Shaping a minibinder against an archaeal ArsR-type protein

The starting design was a 67-residue minibinder with three helices, all of which lay against a largely helical target, an HTH arsR-type domain-containing protein from Candidatus Woesearchaeota (possibly just one domain of it). Nothing here was measured: the structures and all effects on binding are computational predictions.

Target sequence: MRCKIKGVVHKKIHSNYKKYINKLIFLNIMPEQLSSFRIVFGNTPTVKVLDFLLEHREFDYSLTEIARNADVGWSTLYQFWPGFVKLGLVKKTRNIGRATLYKLDEKNSLVKGLIELDRKVSEVMVEKELSKRSFVKVKH

Starting binder: MKLSRIEEAYAEMEARIAEMDEEQAERLLIRMLARLARYANSGYFPPLEEILEDFLEIVEEVIEEEQ

Predicted starting complex, target first:
Amino acid sequence: MRCKIKGVVHKKIHSNYKKYINKLIFLNIMPEQLSSFRIVFGNTPTVKVLDFLLEHREFDYSLTEIARNADVGWSTLYQFWPGFVKLGLVKKTRNIGRATLYKLDEKNSLVKGLIELDRKVSEVMVEKELSKRSFVKVKH
Amino acid sequence: MKLSRIEEAYAEMEARIAEMDEEQAERLLIRMLARLARYANSGYFPPLEEILEDFLEIVEEVIEEEQ
Repeated sequence: MRCKIKGVVHKKIHSNYKKYINKLIFLNIMPEQLSSFRIVFGNTPTVKVLDFLLEHREFDYSLTEIARNADVGWSTLYQFWPGFVKLGLVKKTRNIGRATLYKLDEKNSLVKGLIELDRKVSEVMVEKELSKRSFVKVKH
Repeated sequence: MKLSRIEEAYAEMEARIAEMDEEQAERLLIRMLARLARYANSGYFPPLEEILEDFLEIVEEVIEEEQ
């Protein structure tokens, strides 16, 4: 019957600082699960890049920045990036000097589906984490 | 309560995907993305447990293929 435990969680008081701290604590609590997205798709270089782009959808990045932040080798990223472009997963946004910047193409159905899946998985992971914290939940 | 089914599906997927070679993992990813696009285009996005059941069917298909 309880389908929305996260709906009862204490989201109302999170600031940037508190959200950032909770993210660090969450990572320490679940070291074997690097991210919810990687549980579903595995931990390959391709998936690591998709996970980074999903987490940082508001900004565009150069391939150098993507490789660095996703912890993927440049030569490996170079090999599969044309496939991402052909599938329409990513789009070129602008050039800054010699660098081309990219981001997820949120108009593409593949990307829309991926975003919605990531949301559903994240909801389950938050619900699971809050269940663990129920024993330490204190009144004000 | 669907959490136990979700956790079971995650465990099975993790085990199966860990045994895949790179070609199998790529085929799985493409088919899972195609399935997600079908949900998005149809306007019906099922609950996570149904999505994972669909994904497990795709995993079995990829494993059973001779490639």

The binder covered two main stretches of the target. Against the target's Ile39, Val40 and Phe41 it set Tyr10 and Met13 from helix 1, Leu29 and Met32 from helix 2, and Phe55 from helix 3. Along the target helix running from Ser109 to Lys128 it laid Leu33, Leu36 and Ala37, the loop residues Phe45 and Pro46, then Leu48, Ile51 and Ile6, with Glu7 forming a salt bridge to the target's Lys128. In each round, substitutions were made in the binder and compared with the parent, meaning the leading design at that point.

Round 1. F45G sent computed binding sharply down, and the parent was kept. Phe45, in the loop between helices 2 and 3, had rested on the target's Gly113, Glu116 and Lys120, whereas the variant could not be placed reliably. A glycine in a target helix leaves a shallow hollow that a flat ring can cover. Removing the ring probably gave up that fit and loosened the loop as well.

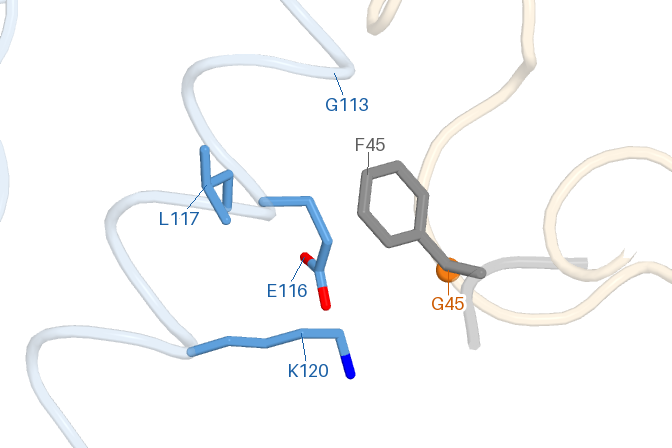
F45G laid onto the parent's pose near the target's Gly113, Glu116 and Lys120, with the old side chain in gray, the new in orange and target residues in blue. Throughout, dashed lines are the polar contacts of just the one model drawn; the text counts only contacts that most of the models share.

Round 2. L3E + L36A also brought a large drop in computed binding and was discarded. Leu3 in helix 1 had only grazed the target's Val124, while Leu36 in helix 2 had sat against Gly113, Leu114 and Leu117. No dependable pose remained. Shortening such a central leucine seems the likelier cause, though the two substitutions were not separated.

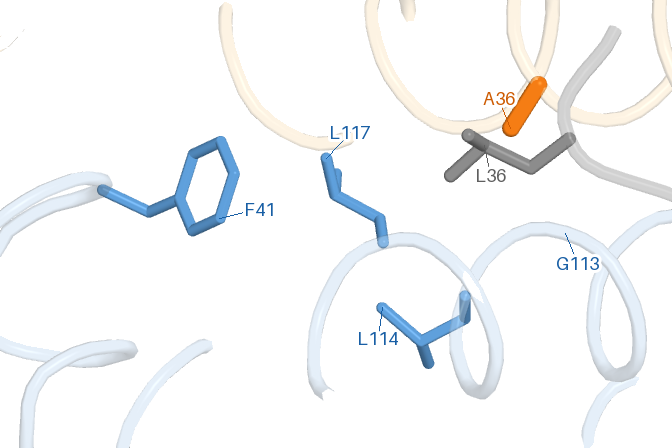
L36A beside the target's Phe41, Gly113, Leu114 and Leu117.

Round 3. With F55L, computed binding went down, and the parent stayed. Phe55 in helix 3 had bridged the two target stretches by touching both Val40 and Leu117. The leucine variant's placement was uncertain. Since leucine is also hydrophobic, the site appeared to need the reach or flat shape of the ring too.

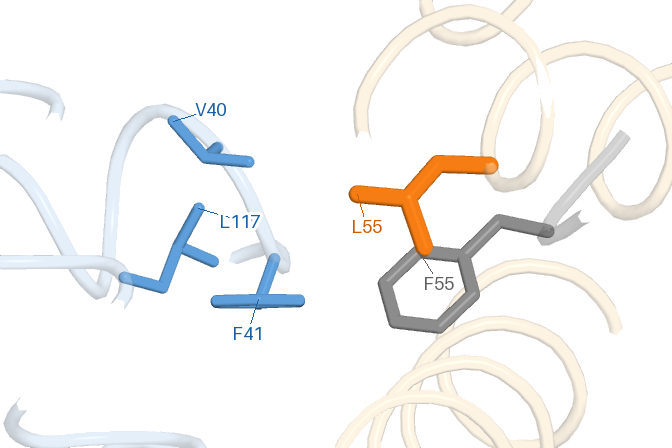
F55L with the target's Val40, Phe41 and Leu117.

Round 4. A40R lowered computed binding steeply and was dropped. The binder's Ala40, in helix 2, had lightly brushed the target's Ser109, Lys112 and Gly113. With arginine there, no convincing complex emerged. The alanine's light contact may have concealed a lack of room, and arginine would also have brought positive charge close to the target's Lys112.

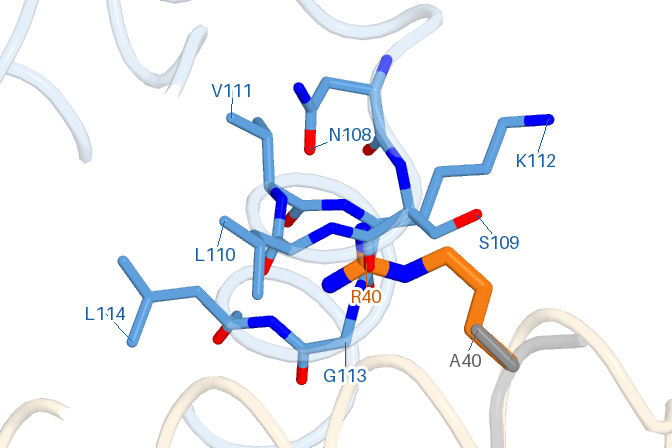
A40R superimposed on the parent's pose, by the target's Ser109, Lys112 and Gly113.

Round 5. For E7Q + F45E + F55W, computed binding fell a long way, leaving the parent unchanged. The variant had no trustworthy pose. Glutamine removed the charge that Glu7 had paired with the target's Lys128, glutamate replaced the Phe45 ring with an acid near the target's Glu116, and tryptophan put more bulk against Val40 and Leu117. Any of these could have contributed.

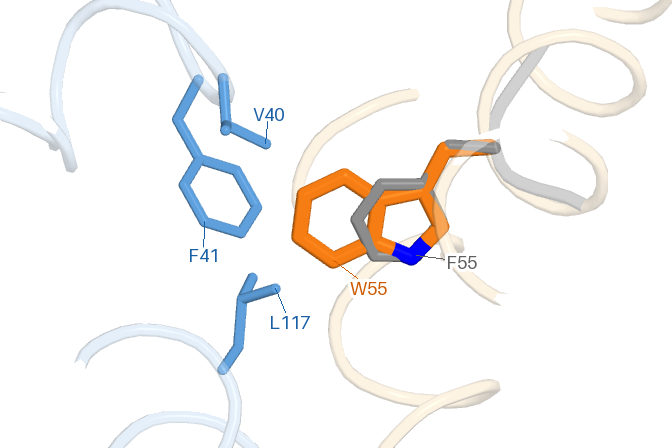
F55W overlaid on the parent's pose among the target's Val40, Phe41 and Leu117.

Round 6. E14Q + A34M raised computed binding and became the parent. Glu14 in helix 1 had made no lasting contact, but Gln14 hydrogen-bonded to the backbone of the target's Ile39 and Val40. An amide can donate hydrogen bonds to backbone carbonyls, which a charged carboxylate cannot. Met34 in helix 2 only skimmed the target's Leu110, as alanine had. The contacts pointed to the glutamine, although it was not tested alone.

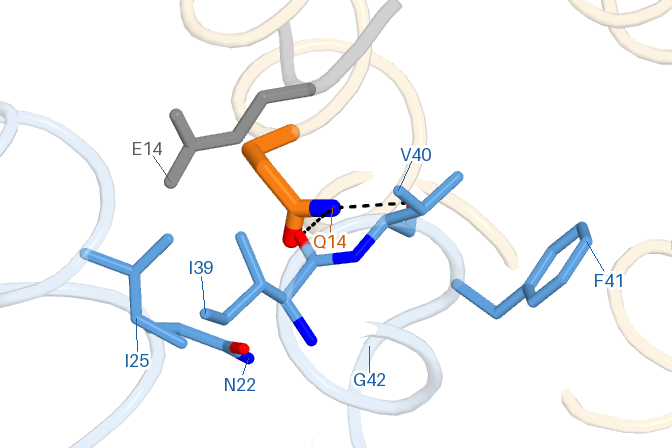
E14Q next to the target's Ile39, Val40, Phe41 and Gly42.

Round 7. L29M + A37I took computed binding far down and was not retained. In helix 2 of the parent, Leu29 had touched the target's Leu50, and Ala37 had fitted against Ser109 and Leu110. The variant could not be docked with any certainty. A beta-branched isoleucine might have crowded the close approach of the two helices, but the more flexible methionine could have shared the blame.

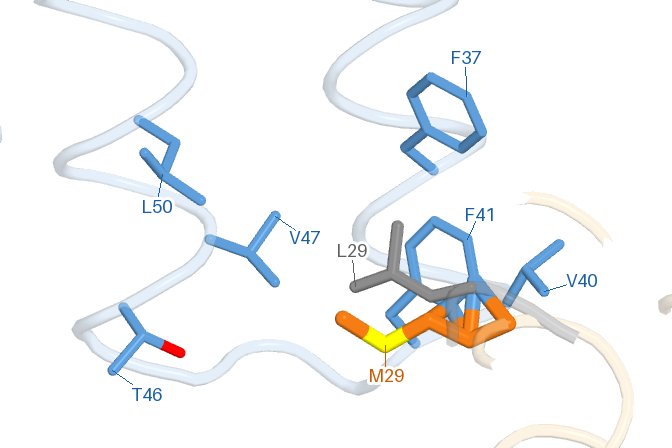
L29M near the target's Phe41, Val47 and Leu50.

Round 8. Computed binding went up with Y10F, which was carried forward. In the parent, Tyr10 of helix 1 had rested on the target's Ile39; Phe10 reached Val40 and Met125 as well. The binder's Ile17 also came into contact with the target's Phe41. Only a hydroxyl had been removed, which suggested that this nonpolar pocket took the ring more readily without a polar group to bury.

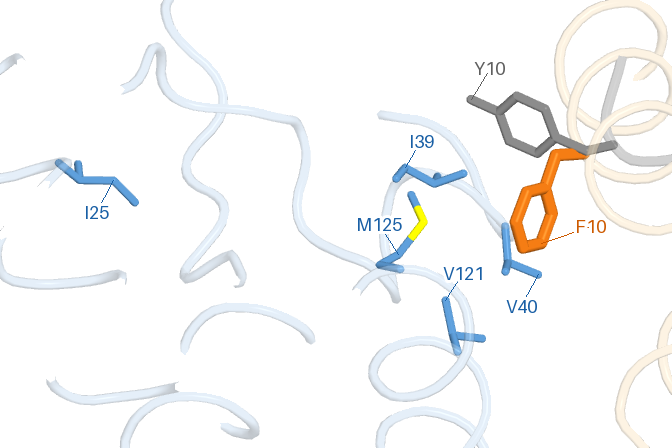
Y10F among the target's Ile39, Val40, Val121 and Met125.

Round 9. I17Y pushed computed binding up again and gave the next parent. The binder's Ile17 in helix 1 had met only the target's Phe41. Tyrosine spread across Val40, Phe41 and Gly42 and hydrogen-bonded to the backbone of Val40 and Phe41. The binder's Leu29 and Leu36 also gained contact with Phe41, and Ile51 with Leu117, although Gln14 lost its bond to Ile39. Here a hydroxyl seemed useful, presumably because exposed backbone offered it a partner.

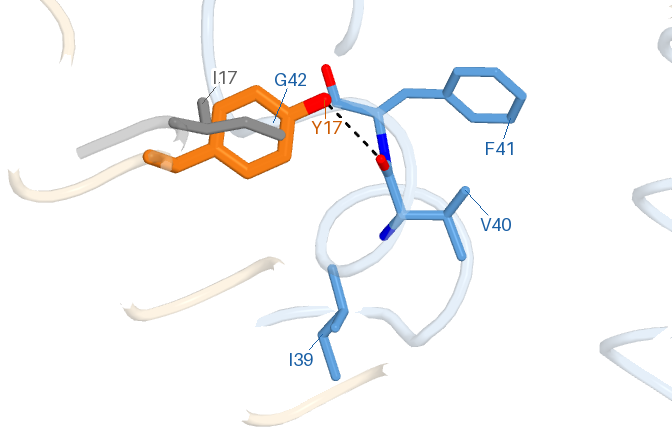
I17Y alongside the target's Val40, Phe41 and Gly42.

Round 10. M13L left computed binding essentially level, so methionine stayed. Met13 in helix 1 had leaned on the target's Val40, whereas leucine made only glancing contact with Ile39 and Val40. Elsewhere, the binder's Ala40 settled against Ser109. Either that compensated or close packing at position 13 mattered little.

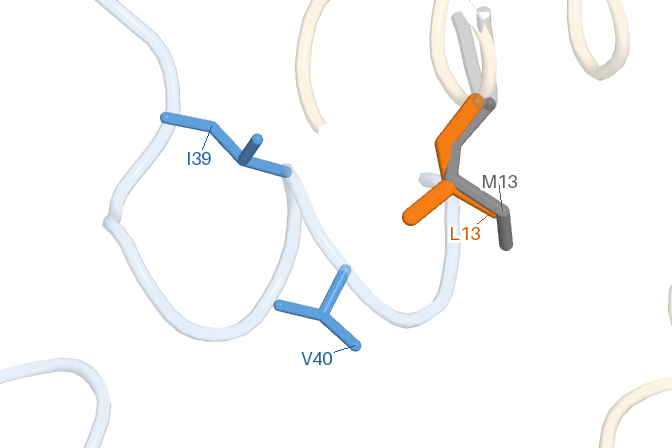
M13L by the target's Ile39 and Val40.

Round 11. L29I + M32I + A37K drove computed binding down heavily and was set aside. Leu29 had nestled among the target's Phe41, Val47 and Leu50, and isoleucine kept none of this steadily. Ile32 still touched Phe41, and Lys37 still touched Ser109 and Leu110. The binder's Ala40 and Asn41 gained contacts with Ser109, but Leu36 lost the target's Phe41, Ile51 lost Leu117 and Leu52 lost Val40. Helix 2 may have shifted away from the hydrophobic patch, though no single substitution could be held responsible.

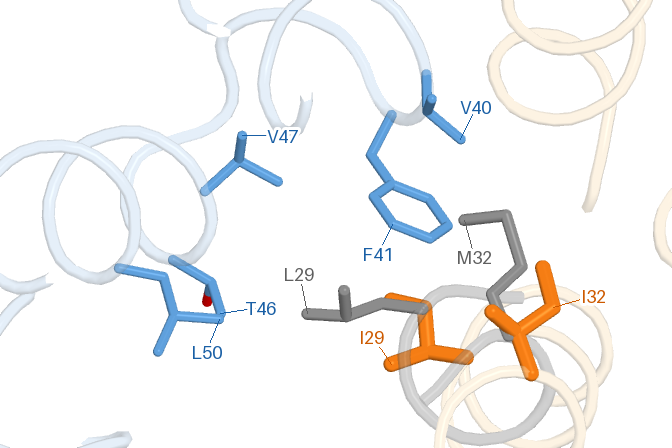
L29I + M32I near the target's Phe41, Val47 and Leu50.

Round 12. Y17W + L48Y produced a steep fall in computed binding, and the parent stood. No reliable arrangement was found. Tryptophan lacked the hydroxyl with which the binder's Tyr17 had probably engaged the target backbone. Leu48 in helix 3 had fitted against the target's Lys120, Val121 and Val124, where tyrosine may have been too large or too polar.

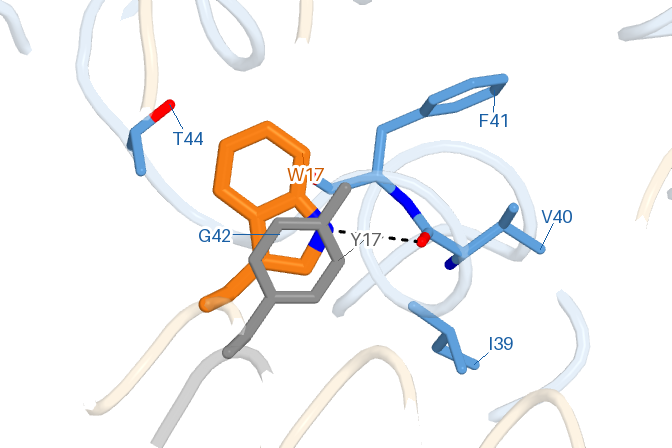
Y17W beside the target's Val40, Phe41 and Gly42.

Round 13. Under F55E, computed binding went down by a wide margin, and phenylalanine was retained. Phe55 had by now been touching the target's Val40, Phe41 and Leu117; glutamate kept only Val40. The binder's Leu36 also lost Phe41, and Ile51 lost Lys120. As with leucine in round 3, the ring's coverage was probably missed, here with the added cost of a charge in a nonpolar site.

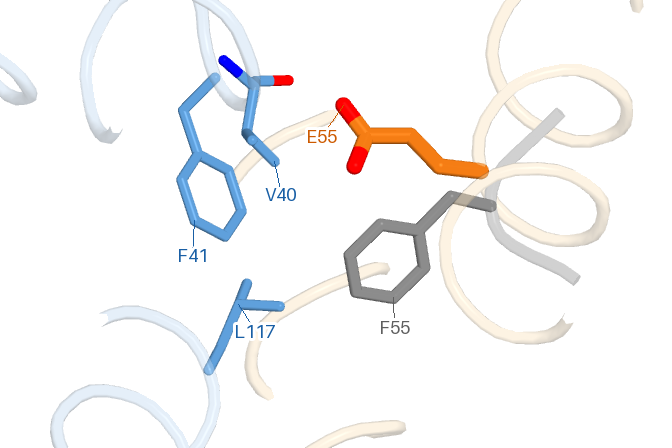
F55E with the target's Val40, Phe41 and Leu117.

Round 14. Y17L + I51W cut computed binding severely and was abandoned. The binder's Leu17 touched only the target's Phe41, and the backbone hydrogen bonds were gone. Trp51 in helix 3 added Glu116 to isoleucine's contacts with Leu117 and Lys120, but the binder's Phe45 lost Gly113 and Lys120, perhaps displaced by the indole. Leu36 lost Phe41 too. New contacts from the binder's Ala40 and Asn41 to Ser109 evidently did not make up the difference.

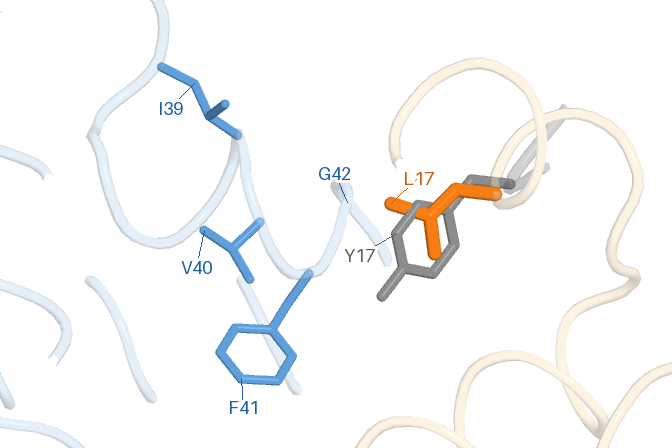
Y17L next to the target's Val40, Phe41 and Gly42.

Round 15. E7F + A37G + E66D moved computed binding up, and this variant took over as parent. Glu7 in helix 1 had engaged only the target's Lys128. Phe7 gave up the salt bridge but lay across Val124, Met125 and Lys128, plausibly a good trade for an exposed ion pair. Gly37 had weaker contact with Ser109 and Leu110 than alanine, while the binder's Ala40 now met Ser109. Position 66 in helix 3 stayed clear of the target. Gln14 regained its bond to the target's Ile39, and Ile51 lost Leu117. Phe7 offered the simplest explanation, without being isolated.

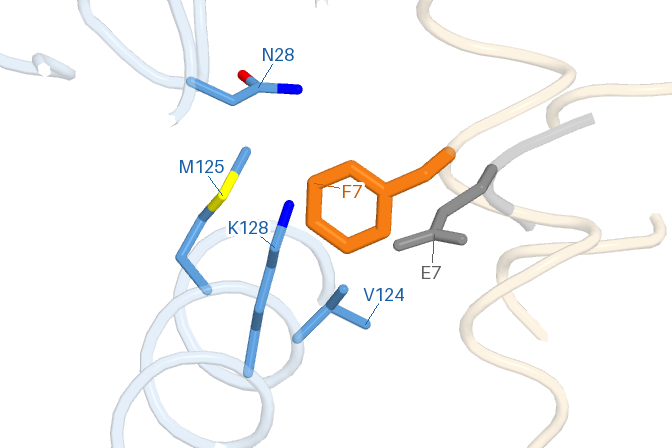
E7F by the target's Val124, Met125 and Lys128.

Round 16. F10Y + Y17K sent computed binding far lower and was rejected. The complex no longer had a well-defined pose. Phe10 had been surrounded by the target's Ile39, Val40, Val121 and Met125, and tyrosine put a hydroxyl back there. Lysine removed the binder's Tyr17 ring from Val40, Phe41 and Gly42. Both substitutions undid features favored in rounds 8 and 9, so both probably contributed.

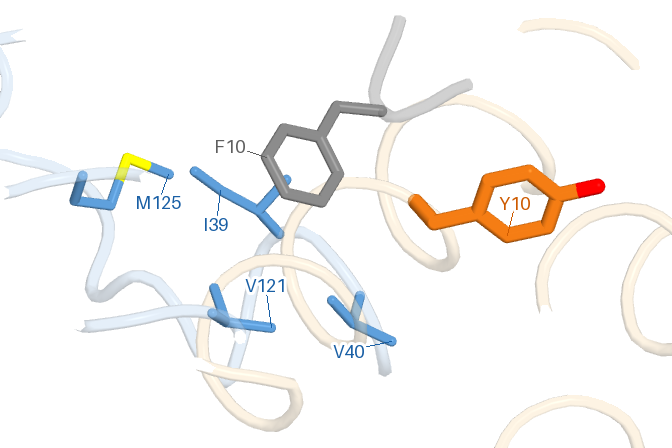
F10Y placed on the parent's pose among the target's Ile39, Val40, Val121 and Met125.

Round 17. E12K + A15M + L29F made no appreciable difference to computed binding, and the parent remained. In helix 1, Lys12 pressed on the target's own Tyr17, which glutamate had only brushed, and Met15 reached that residue in addition to the target's Tyr20. Phe29 kept leucine's contacts with Phe41, Val47 and Leu50. The binder's Leu33 gained Leu89, and the Pro46 backbone hydrogen-bonded to Lys120. The contacts did not explain why these additions brought no gain.

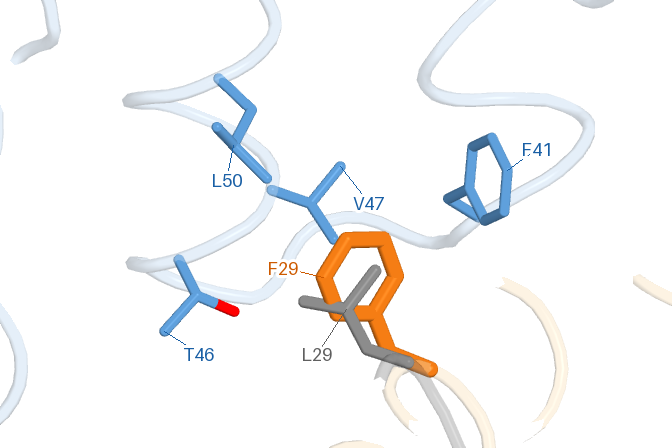
L29F near the target's Phe41, Val47 and Leu50.

The best design overall came from round 15 and carried E7F + Y10F + E14Q + I17Y + A34M + A37G + E66D. Its computed binding was far above that of the start, and its interface was predicted with confidence.

Final binder: MKLSRIFEAFAEMQARYAEMDEEQAERLLIRMLMRLGRYANSGYFPPLEEILEDFLEIVEEVIEEDQ

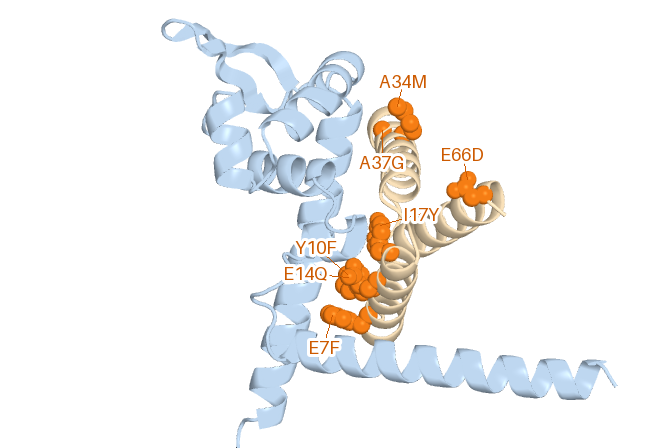
The whole final complex, with the target in pale blue, the binder in pale orange and side chains that differ from the start as orange spheres.

For this target, the predictions favor a continuous hydrophobic surface joining its Ile39 to Phe41 stretch with its Ser109 to Lys128 helix. On the binder, that means phenylalanine at 10 in the nonpolar pocket, at 45 over the target's Gly113, and at 55 between the two stretches. They also favor tyrosine at 17, offering a ring and a hydrogen bond to the backbone around the target's Phe41. Glutamine at 14 and phenylalanine at 7 look helpful, although each arrived with other substitutions. Leucines at binder positions 29, 36 and 48 filled out the interface, and phenylalanine appeared tolerable at 29.

The predictions argue against shrinking the rings at binder positions 45 and 55, burying a hydroxyl at 10 or a charge at 55, and putting a long charged side chain at 40. More tentatively, they favor keeping 37 small and avoiding large aromatics at 48 and 51. Extra contacts at the rim, around the target's Tyr17 and Tyr20, came with no predicted benefit.